The binder covers a patch of loops, helix faces and a little strand on its target, a phosphotransferase system EIIB component type 2/3 domain-containing protein. This surface mixes glycines and leucines with polar and charged side chains.

Target sequence: MRKIRVLVACGGGIATSTFAAEEIAKIAKSIDVPVDIIKHPLADVQAIGKEFDVCFVTSKYSRDIGCEVVSVGGLITGLDEEGATNKIKDALGRANERVNQQS

The starting design is a helical minibinder of 82 residues: SVDEIFKRAKKAFSNDDDYGMEKAARELLEAAKRGELSKEHRRILRGLYVYYRDGLPQEGSPVARRVFNLLTEINEILEKQQ

This is the structural model for those sequences.
Amino acid sequence: MRKIRVLVACGGGIATSTFAAEEIAKIAKSIDVPVDIIKHPLADVQAIGKEFDVCFVTSKYSRDIGCEVVSVGGLITGLDEEGATNKIKDALGRANERVNQQS
Amino acid sequence: SVDEIFKRAKKAFSNDDDYGMEKAARELLEAAKRGELSKEHRRILRGLYVYYRDGLPQEGSPVARRVFNLLTEINEILEKQQ
Repeated sequence: MRKIRVLVACGGGIATSTFAAEEIAKIAKSIDVPVDIIKHPLADVQAIGKEFDVCFVTSKYSRDIGCEVVSVGGLITGLDEEGATNKIKDALGRANERVNQQS
Repeated sequence: SVDEIFKRAKKAFSNDDDYGMEKAARELLEAAKRGELSKEHRRILRGLYVYYRDGLPQEGSPVARRVFNLLTEINEILEKQQ
């Protein structure tokens, strides 16, 4: 089994993307999904999305970039942290299933 | 109350309902003018501002832009009240 390649993308806030990446890593560990997390500006994700198994965005975003895109705005805003955590768990689970079937 | 407005904002956010968010944001603007928002509310509103701002290039519908403008105004008021 290989690590899941995770892209974390934020429009302009480096602190926001670092926080999101740290929380996603904690969640991945809690469900035993090994991940390799790379942070990029949101402007770059369409060019590189095919290189990743899943992308988490911290803003309002839904465009196809060549991998599954999941919004984690609830985690960043504080409005729906539990909902965002569940979305992350589900998305990592789906990515792990895709990657294991491909390998 | 402010707590009820934030409950509606959470529901609108979770459902990706920009019209519901616009209504909540207009009410939060008035609450901001009255000085009724806590430090925790300020943190959430800053997060929402960034969320909408960063989404505008790709998801910038007329209603989403109105929400962003409201959040901008709210955050300007909150910065002055520090």

All structures and outcomes here are computed predictions, and none is an experimental measurement. Each trial makes replacements in the parent sequence, meaning the best design up to that point. Residues belong to the binder unless identified as the target's.

## Trial 1: R43S+Y51N

Is R43S+Y51N predicted to improve on the parent sequence?

Prediction: No, it is a large step backward. In the parent, Y51 on helix 3 lies against target T58, S59, K60 and G73, and its backbone hydrogen-bonds to that of target K60. R43, on the same helix, has no steady partner. The variant cannot be placed reliably on the target. Losing the aromatic ring is the likelier cause, although the replacements are not tested separately.

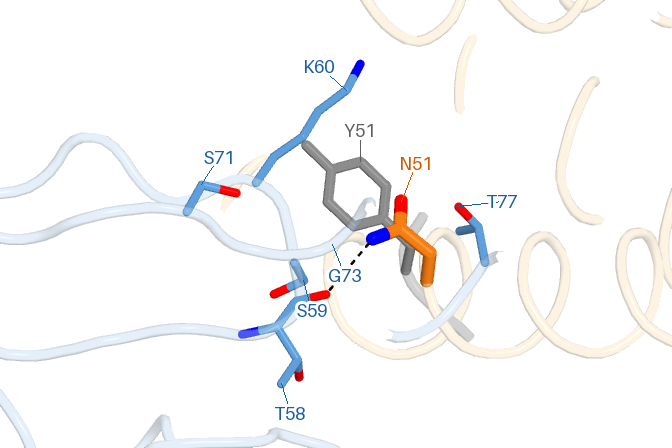
Y51N beside target T58, S59, K60 and G73, with the old side chain gray, the new one orange and target residues blue. Here and below, any dashes link polar atoms that lie close in one sampled model; some don't hold up in repeat predictions, and the text doesn't count them.

## Trial 2: E59Q

Were the binder to carry E59Q, how would it fare?

Prediction: Likely on par with the parent sequence, which is kept. E59 on helix 3 rests against target K60 and Y61 and hydrogen-bonds to the backbone and side chain of target S62. Glutamine preserves those bonds while shifting toward target R63, so the negative charge appears dispensable.

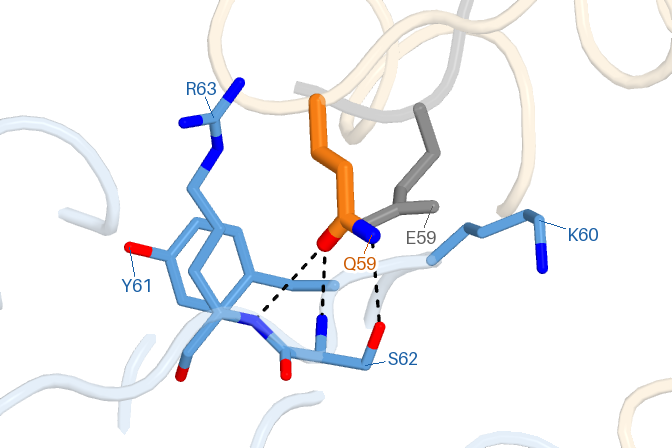
E59Q with target K60, Y61, S62 and R63.

## Trial 3: R43E+E59D

Is R43E+E59D expected to bind more strongly or more weakly than the parent sequence?

Prediction: Neither; it is about equivalent, and the parent stays. Position 43 still has no lasting target contact after its charge is reversed. The shorter D59 meets target R63 in place of K60, but retains the hydrogen bonds to target S62, which may explain the tolerance.

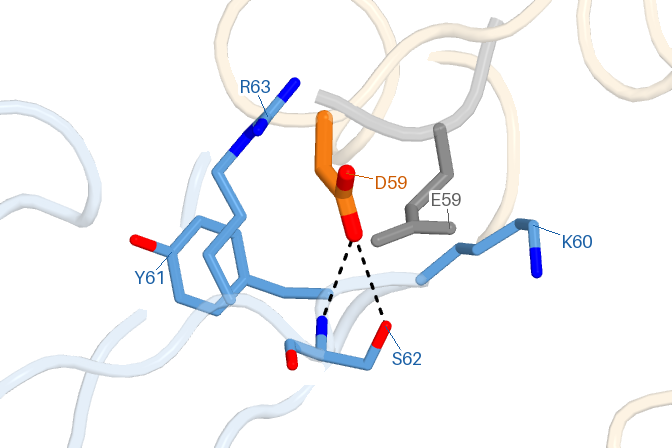
E59D with target K60, Y61, S62 and R63.

## Trial 4: Y52I+G55Y

What is the modelled binding outcome of Y52I+G55Y?

Prediction: A reduction, so the pair is dropped. On helix 3 of the parent, Y52 grazes target K60, and G55 grazes target S59 and K60. The variant has no dependable bound arrangement. Tyrosine may crowd the target loop where glycine fits, or branched isoleucine may suit the helix poorly.

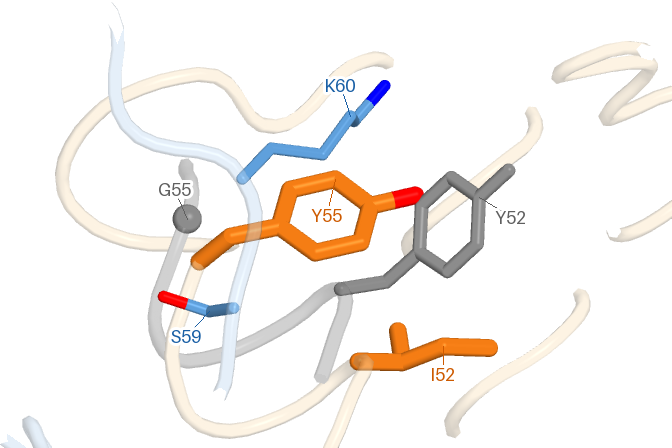
Y52I+G55Y near target S59 and K60.

## Trial 5: D54Y

Is D54Y predicted to be an improvement on the parent sequence?

Prediction: No, it is roughly equal and is not adopted. D54 on helix 3 sits against target G11, and tyrosine extends the contact to target G12. Glycines leave backbone exposed for a ring to lie on, but covering more of it brings no evident benefit here.

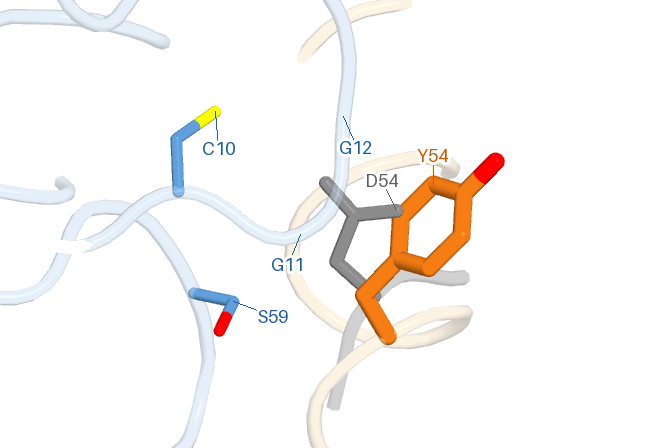
D54Y near target C10, G11, G12 and S59.

## Trial 6: F13L

How would a binder carrying F13L fare against the target?

Prediction: Likely far better, and it becomes the parent sequence. F13 on helix 1 contacts target G73, G74 and L79. Leucine keeps target G73 and L79, while D54 gains contact with target G12. The smaller hydrophobic side chain may fit this shallow surface better and let the binder settle more closely.

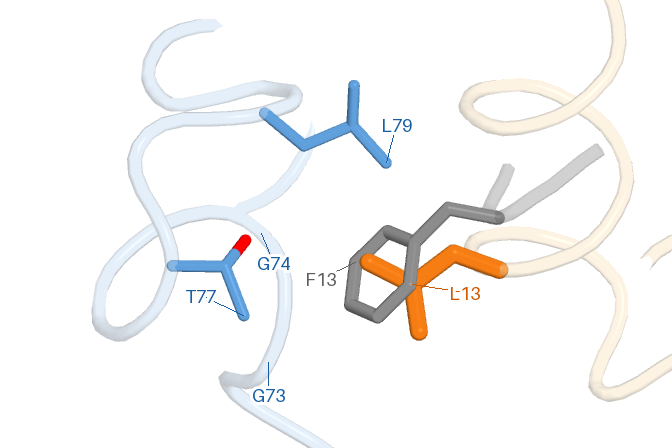
F13L with target G73, G74, T77 and L79.

## Trial 7: L48G

Which better describes the L48G variant, a stronger predicted binder or a weaker one?

Prediction: A much weaker one, so leucine stays. L48 on helix 3 nestles against target T77 and L79, whereas glycine only skims target T77. The contact between D54 and target G12 also disappears. Removing the side chain probably leaves a hydrophobic gap, and glycine may loosen the helix too.

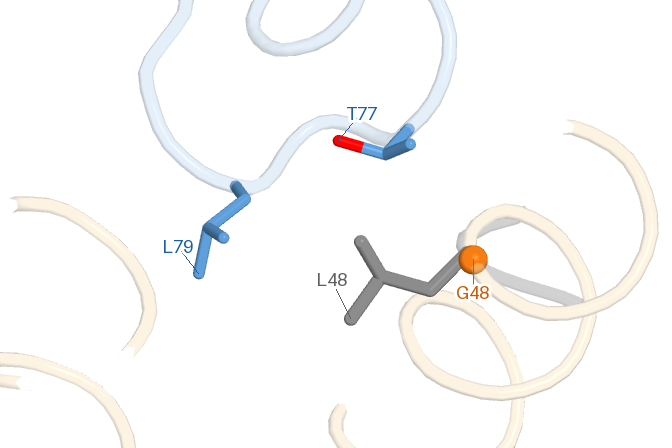
L48G opposite target T77 and L79.

## Trial 8: Y51Q+E59T

What does Y51Q+E59T do to computed binding?

Prediction: It causes a large reduction, and the parent sequence stands. The parent's Y51 spans target T58 to K60 and G73 and hydrogen-bonds to target S71, while E59 bonds to target S62. The variant's position on the target is uncertain. The resemblance to trial 1 points toward the lost tyrosine, though threonine at 59 may contribute.

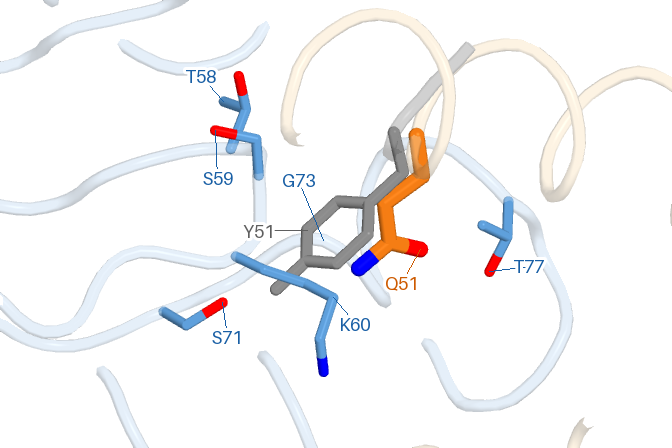
Y51Q with target T58, S59, K60, S71 and G73.

## Trial 9: G47A

Is G47A expected to improve on the parent sequence?

Prediction: Yes, it is an improvement and is carried forward with F13L. G47 on helix 3 hardly reaches target T77, but alanine's methyl group rests against it. Filling that small space and steadying the helix are both plausible benefits. The gain comes despite the loss of a salt bridge between D16 and target K60.

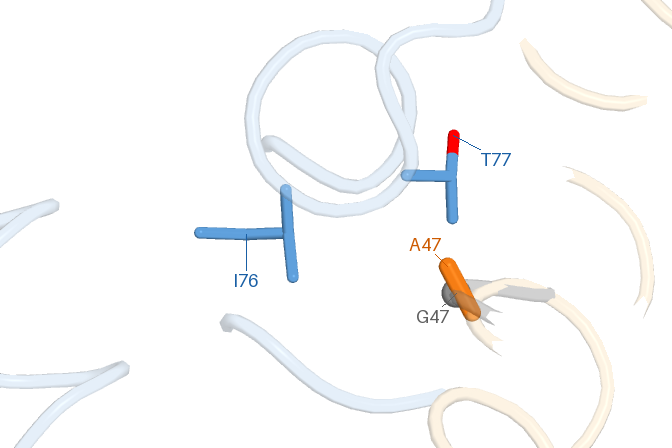
G47A beside target I76 and T77.

## Trial 10: E59D

Were the binder to carry E59D, how would it compare with the parent sequence?

Prediction: Likely on par, so glutamate remains. Aspartate exchanges contact with target K60 for target Y61 and R63, and still bonds to the backbone and side chain of target S62. As in trial 3, those hydrogen bonds seem to matter more than side-chain length.

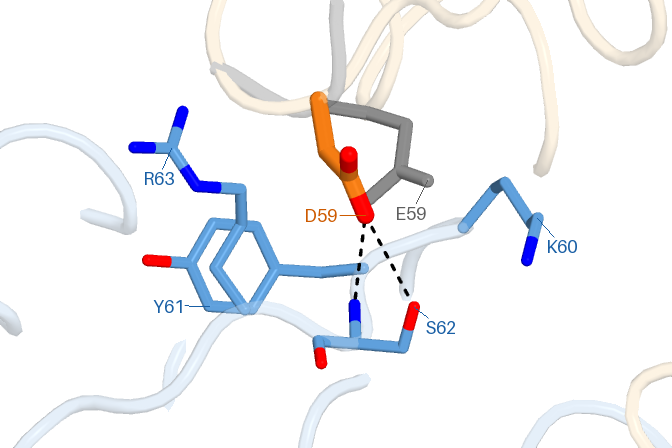
E59D beside target K60, Y61, S62 and R63.

## Trial 11: D16E+Q58E

Does D16E+Q58E make a stronger or a weaker predicted binder?

Prediction: A weaker one, and neither replacement is kept. Loop residue D16 only brushes the target, while the longer E16 bonds to the backbone of target S71 and forms a salt bridge with target K87. On helix 3, E58 keeps glutamine's contacts with target L42, A43 and Y61 and adds a backbone hydrogen bond to target R63. These added contacts do not explain the decline.

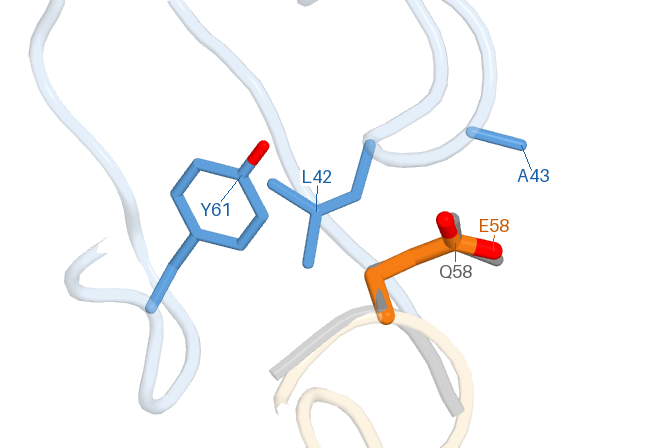
Q58E with target L42, A43 and Y61.

## Trial 12: D18N+E59W

What is the expected binding outcome of D18N+E59W?

Prediction: A large reduction, leaving the parent sequence unchanged. D18 on helix 2 forms a salt bridge with target K60, which neutral asparagine replaces with a hydrogen bond. W59 touches target K60 but loses the bonds to target S62, and Q58 moves from target L42 and A43 toward R63. Either the lost charge pair or the bulky ring could be responsible.

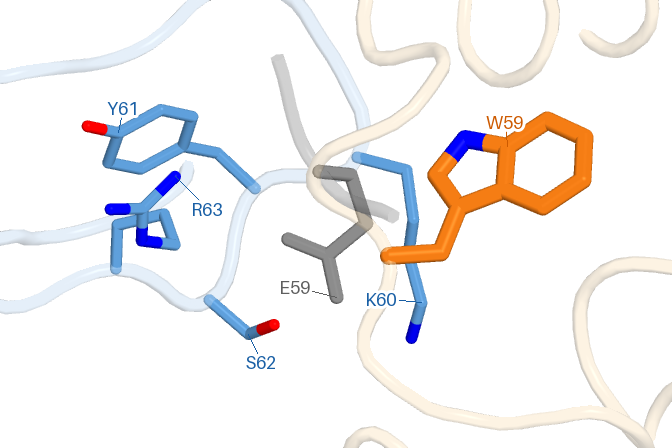
E59W with target K60, Y61, S62 and R63.

## Trial 13: Y51T

Is Y51T predicted to do better than the parent sequence?

Prediction: No, it is a large step backward, and tyrosine stays. Y51 contacts target T58, S59, K60, G73 and T77 and hydrogen-bonds to target S71. With threonine, no convincing complex emerges. This trial isolates position 51 and suggests that a short polar side chain, even with a hydroxyl, cannot match the ring's reach and breadth.

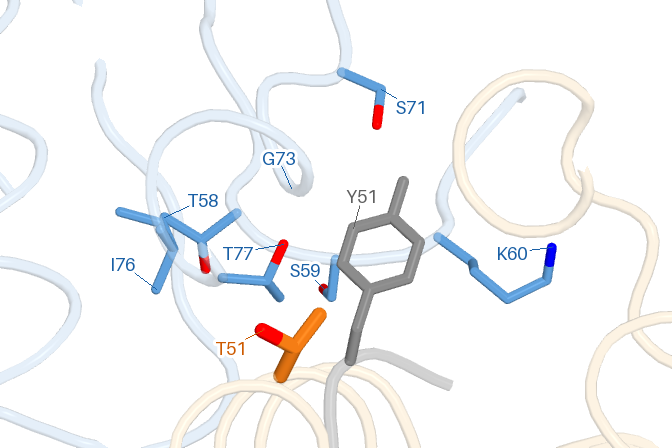
Y51T with target T58, S59, K60, S71, G73 and T77.

## Trial 14: F6W+I77V

How would the binder fare with F6W+I77V?

Prediction: Likely better, and both replacements enter the parent sequence. F6 on helix 1 scarcely meets target L79, while the larger tryptophan lies against it. Binder position 77, on helix 4, makes no steady target contact before or after. Fuller cover of the target leucine is a plausible reason, but valine could also help within the binder's fold.

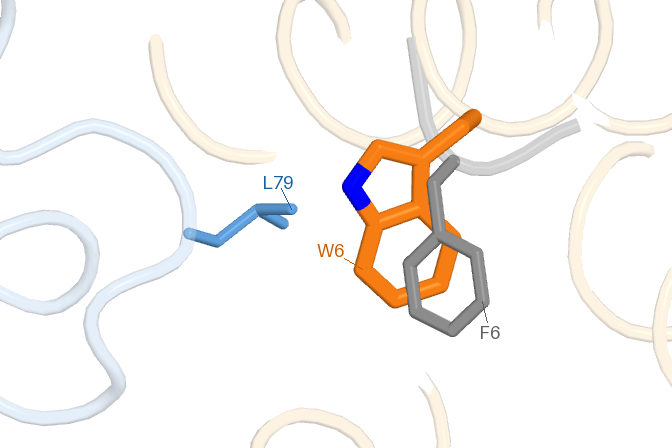
F6W beside target L79.

## Trial 15: Q58E

Is the Q58E variant modelled as a stronger or a weaker binder than the parent sequence?

Prediction: Neither; it is about equivalent, and glutamine remains. The similarly shaped residues both contact target L42, A43 and Y61 and bond through their backbone to target R63. This makes D16E the likelier source of the decline in trial 11, although the parent has changed since then.

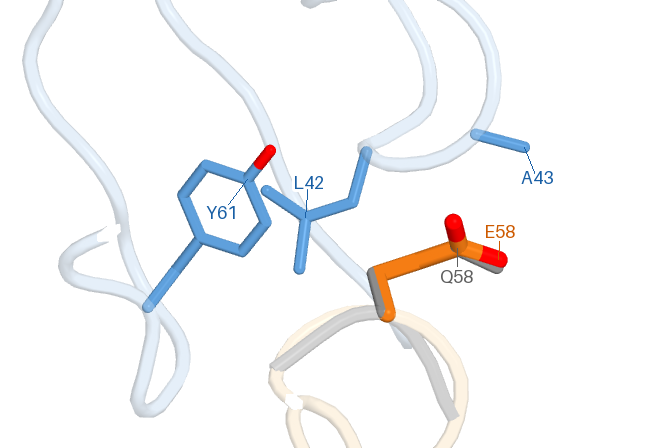
Q58E beside target L42, A43 and Y61.

## Trial 16: A64K

What is the computed binding outcome of A64K?

Prediction: A large reduction, so alanine stays. A64 on helix 4 lies just within reach of target K60, and lysine presses against it. Target K60 loses close packing with D18 and E59, and D54 leaves target G12. New contacts, of E59 with target S62 and R63 and of L48 with target T77, do not compensate. Crowding and repulsion between the lysines are likely causes.

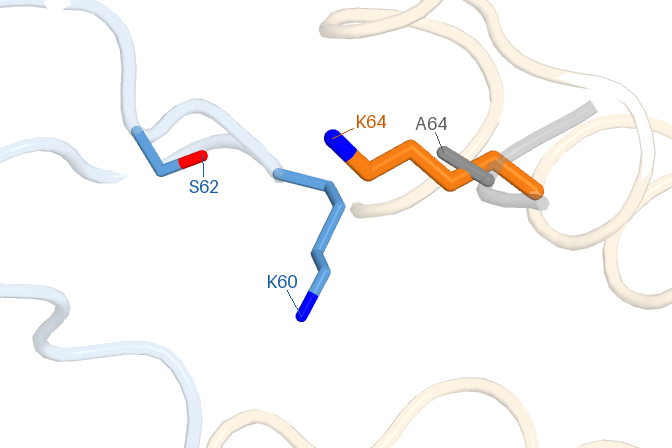
A64K near target K60 and S62.

## Trial 17: A9F

Is A9F predicted to improve on the parent sequence?

Prediction: No, it is roughly equal and is not adopted. A9 on helix 1 grazes target L79, and phenylalanine makes fuller contact. S14 gains a hydrogen bond to target D80 and L48 meets target T77, but D18 loses its packing against target K60. The changes may offset each other, or target L79 may already be adequately covered.

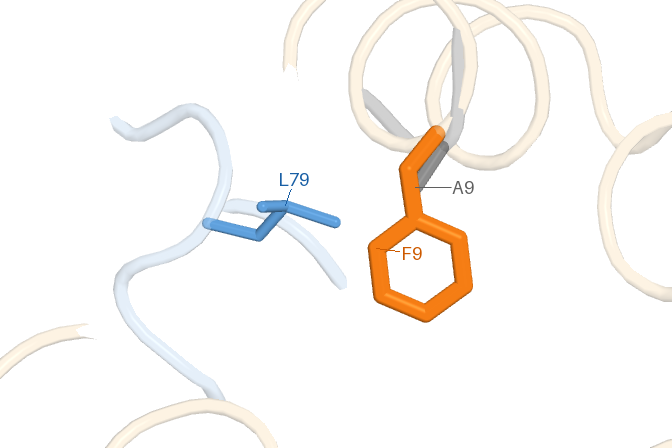
A9F beside target L79.

## The resulting design

The best design carries F6W+F13L+G47A+I77V and is predicted to be far better than the start, with a confidently modelled interface.

Final sequence: SVDEIWKRAKKALSNDDDYGMEKAARELLEAAKRGELSKEHRRILRALYVYYRDGLPQEGSPVARRVFNLLTEINEVLEKQQ

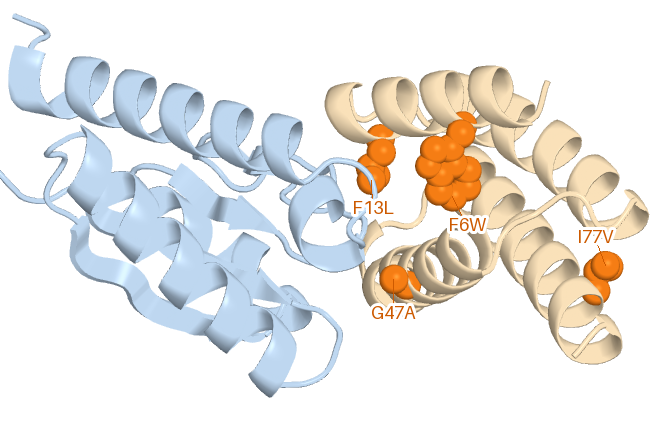
The whole final complex, with the target pale blue, the binder pale orange and side chains that differ from the start as orange spheres.

## What does this target want from a binder?

The predictions favor tyrosine at binder position 51, spanning target T58 to K60, G73 and T77 and hydrogen-bonding to target S71. Around target G73, T77 and L79, they favor hydrophobic side chains of suitable size: leucine at 13, alanine at 47 and tryptophan at 6, the last tested only alongside I77V. K10 and I44 complete the cover of target L79. Leucine is strongly preferred to glycine at 48, although it is not a steady contact in the final complex.

On the polar side, the predictions favor a residue at 59 that can hydrogen-bond to target S62, with glutamate, glutamine and aspartate faring alike. The best design also pairs D18 with target K60 and D16 with target K87, though neither aspartate is tested alone. Position 54 tolerates tyrosine, and 58 tolerates glutamate.

The predictions argue against smaller polar residues at 51, glycine at 48 and lysine at 64, next to target K60. They also disfavor Y52I+G55Y, D16E+Q58E and D18N+E59W as pairs. Extra contacts alone do not reliably improve predicted binding, and the clearest single gain comes from a smaller hydrophobic side chain at 13.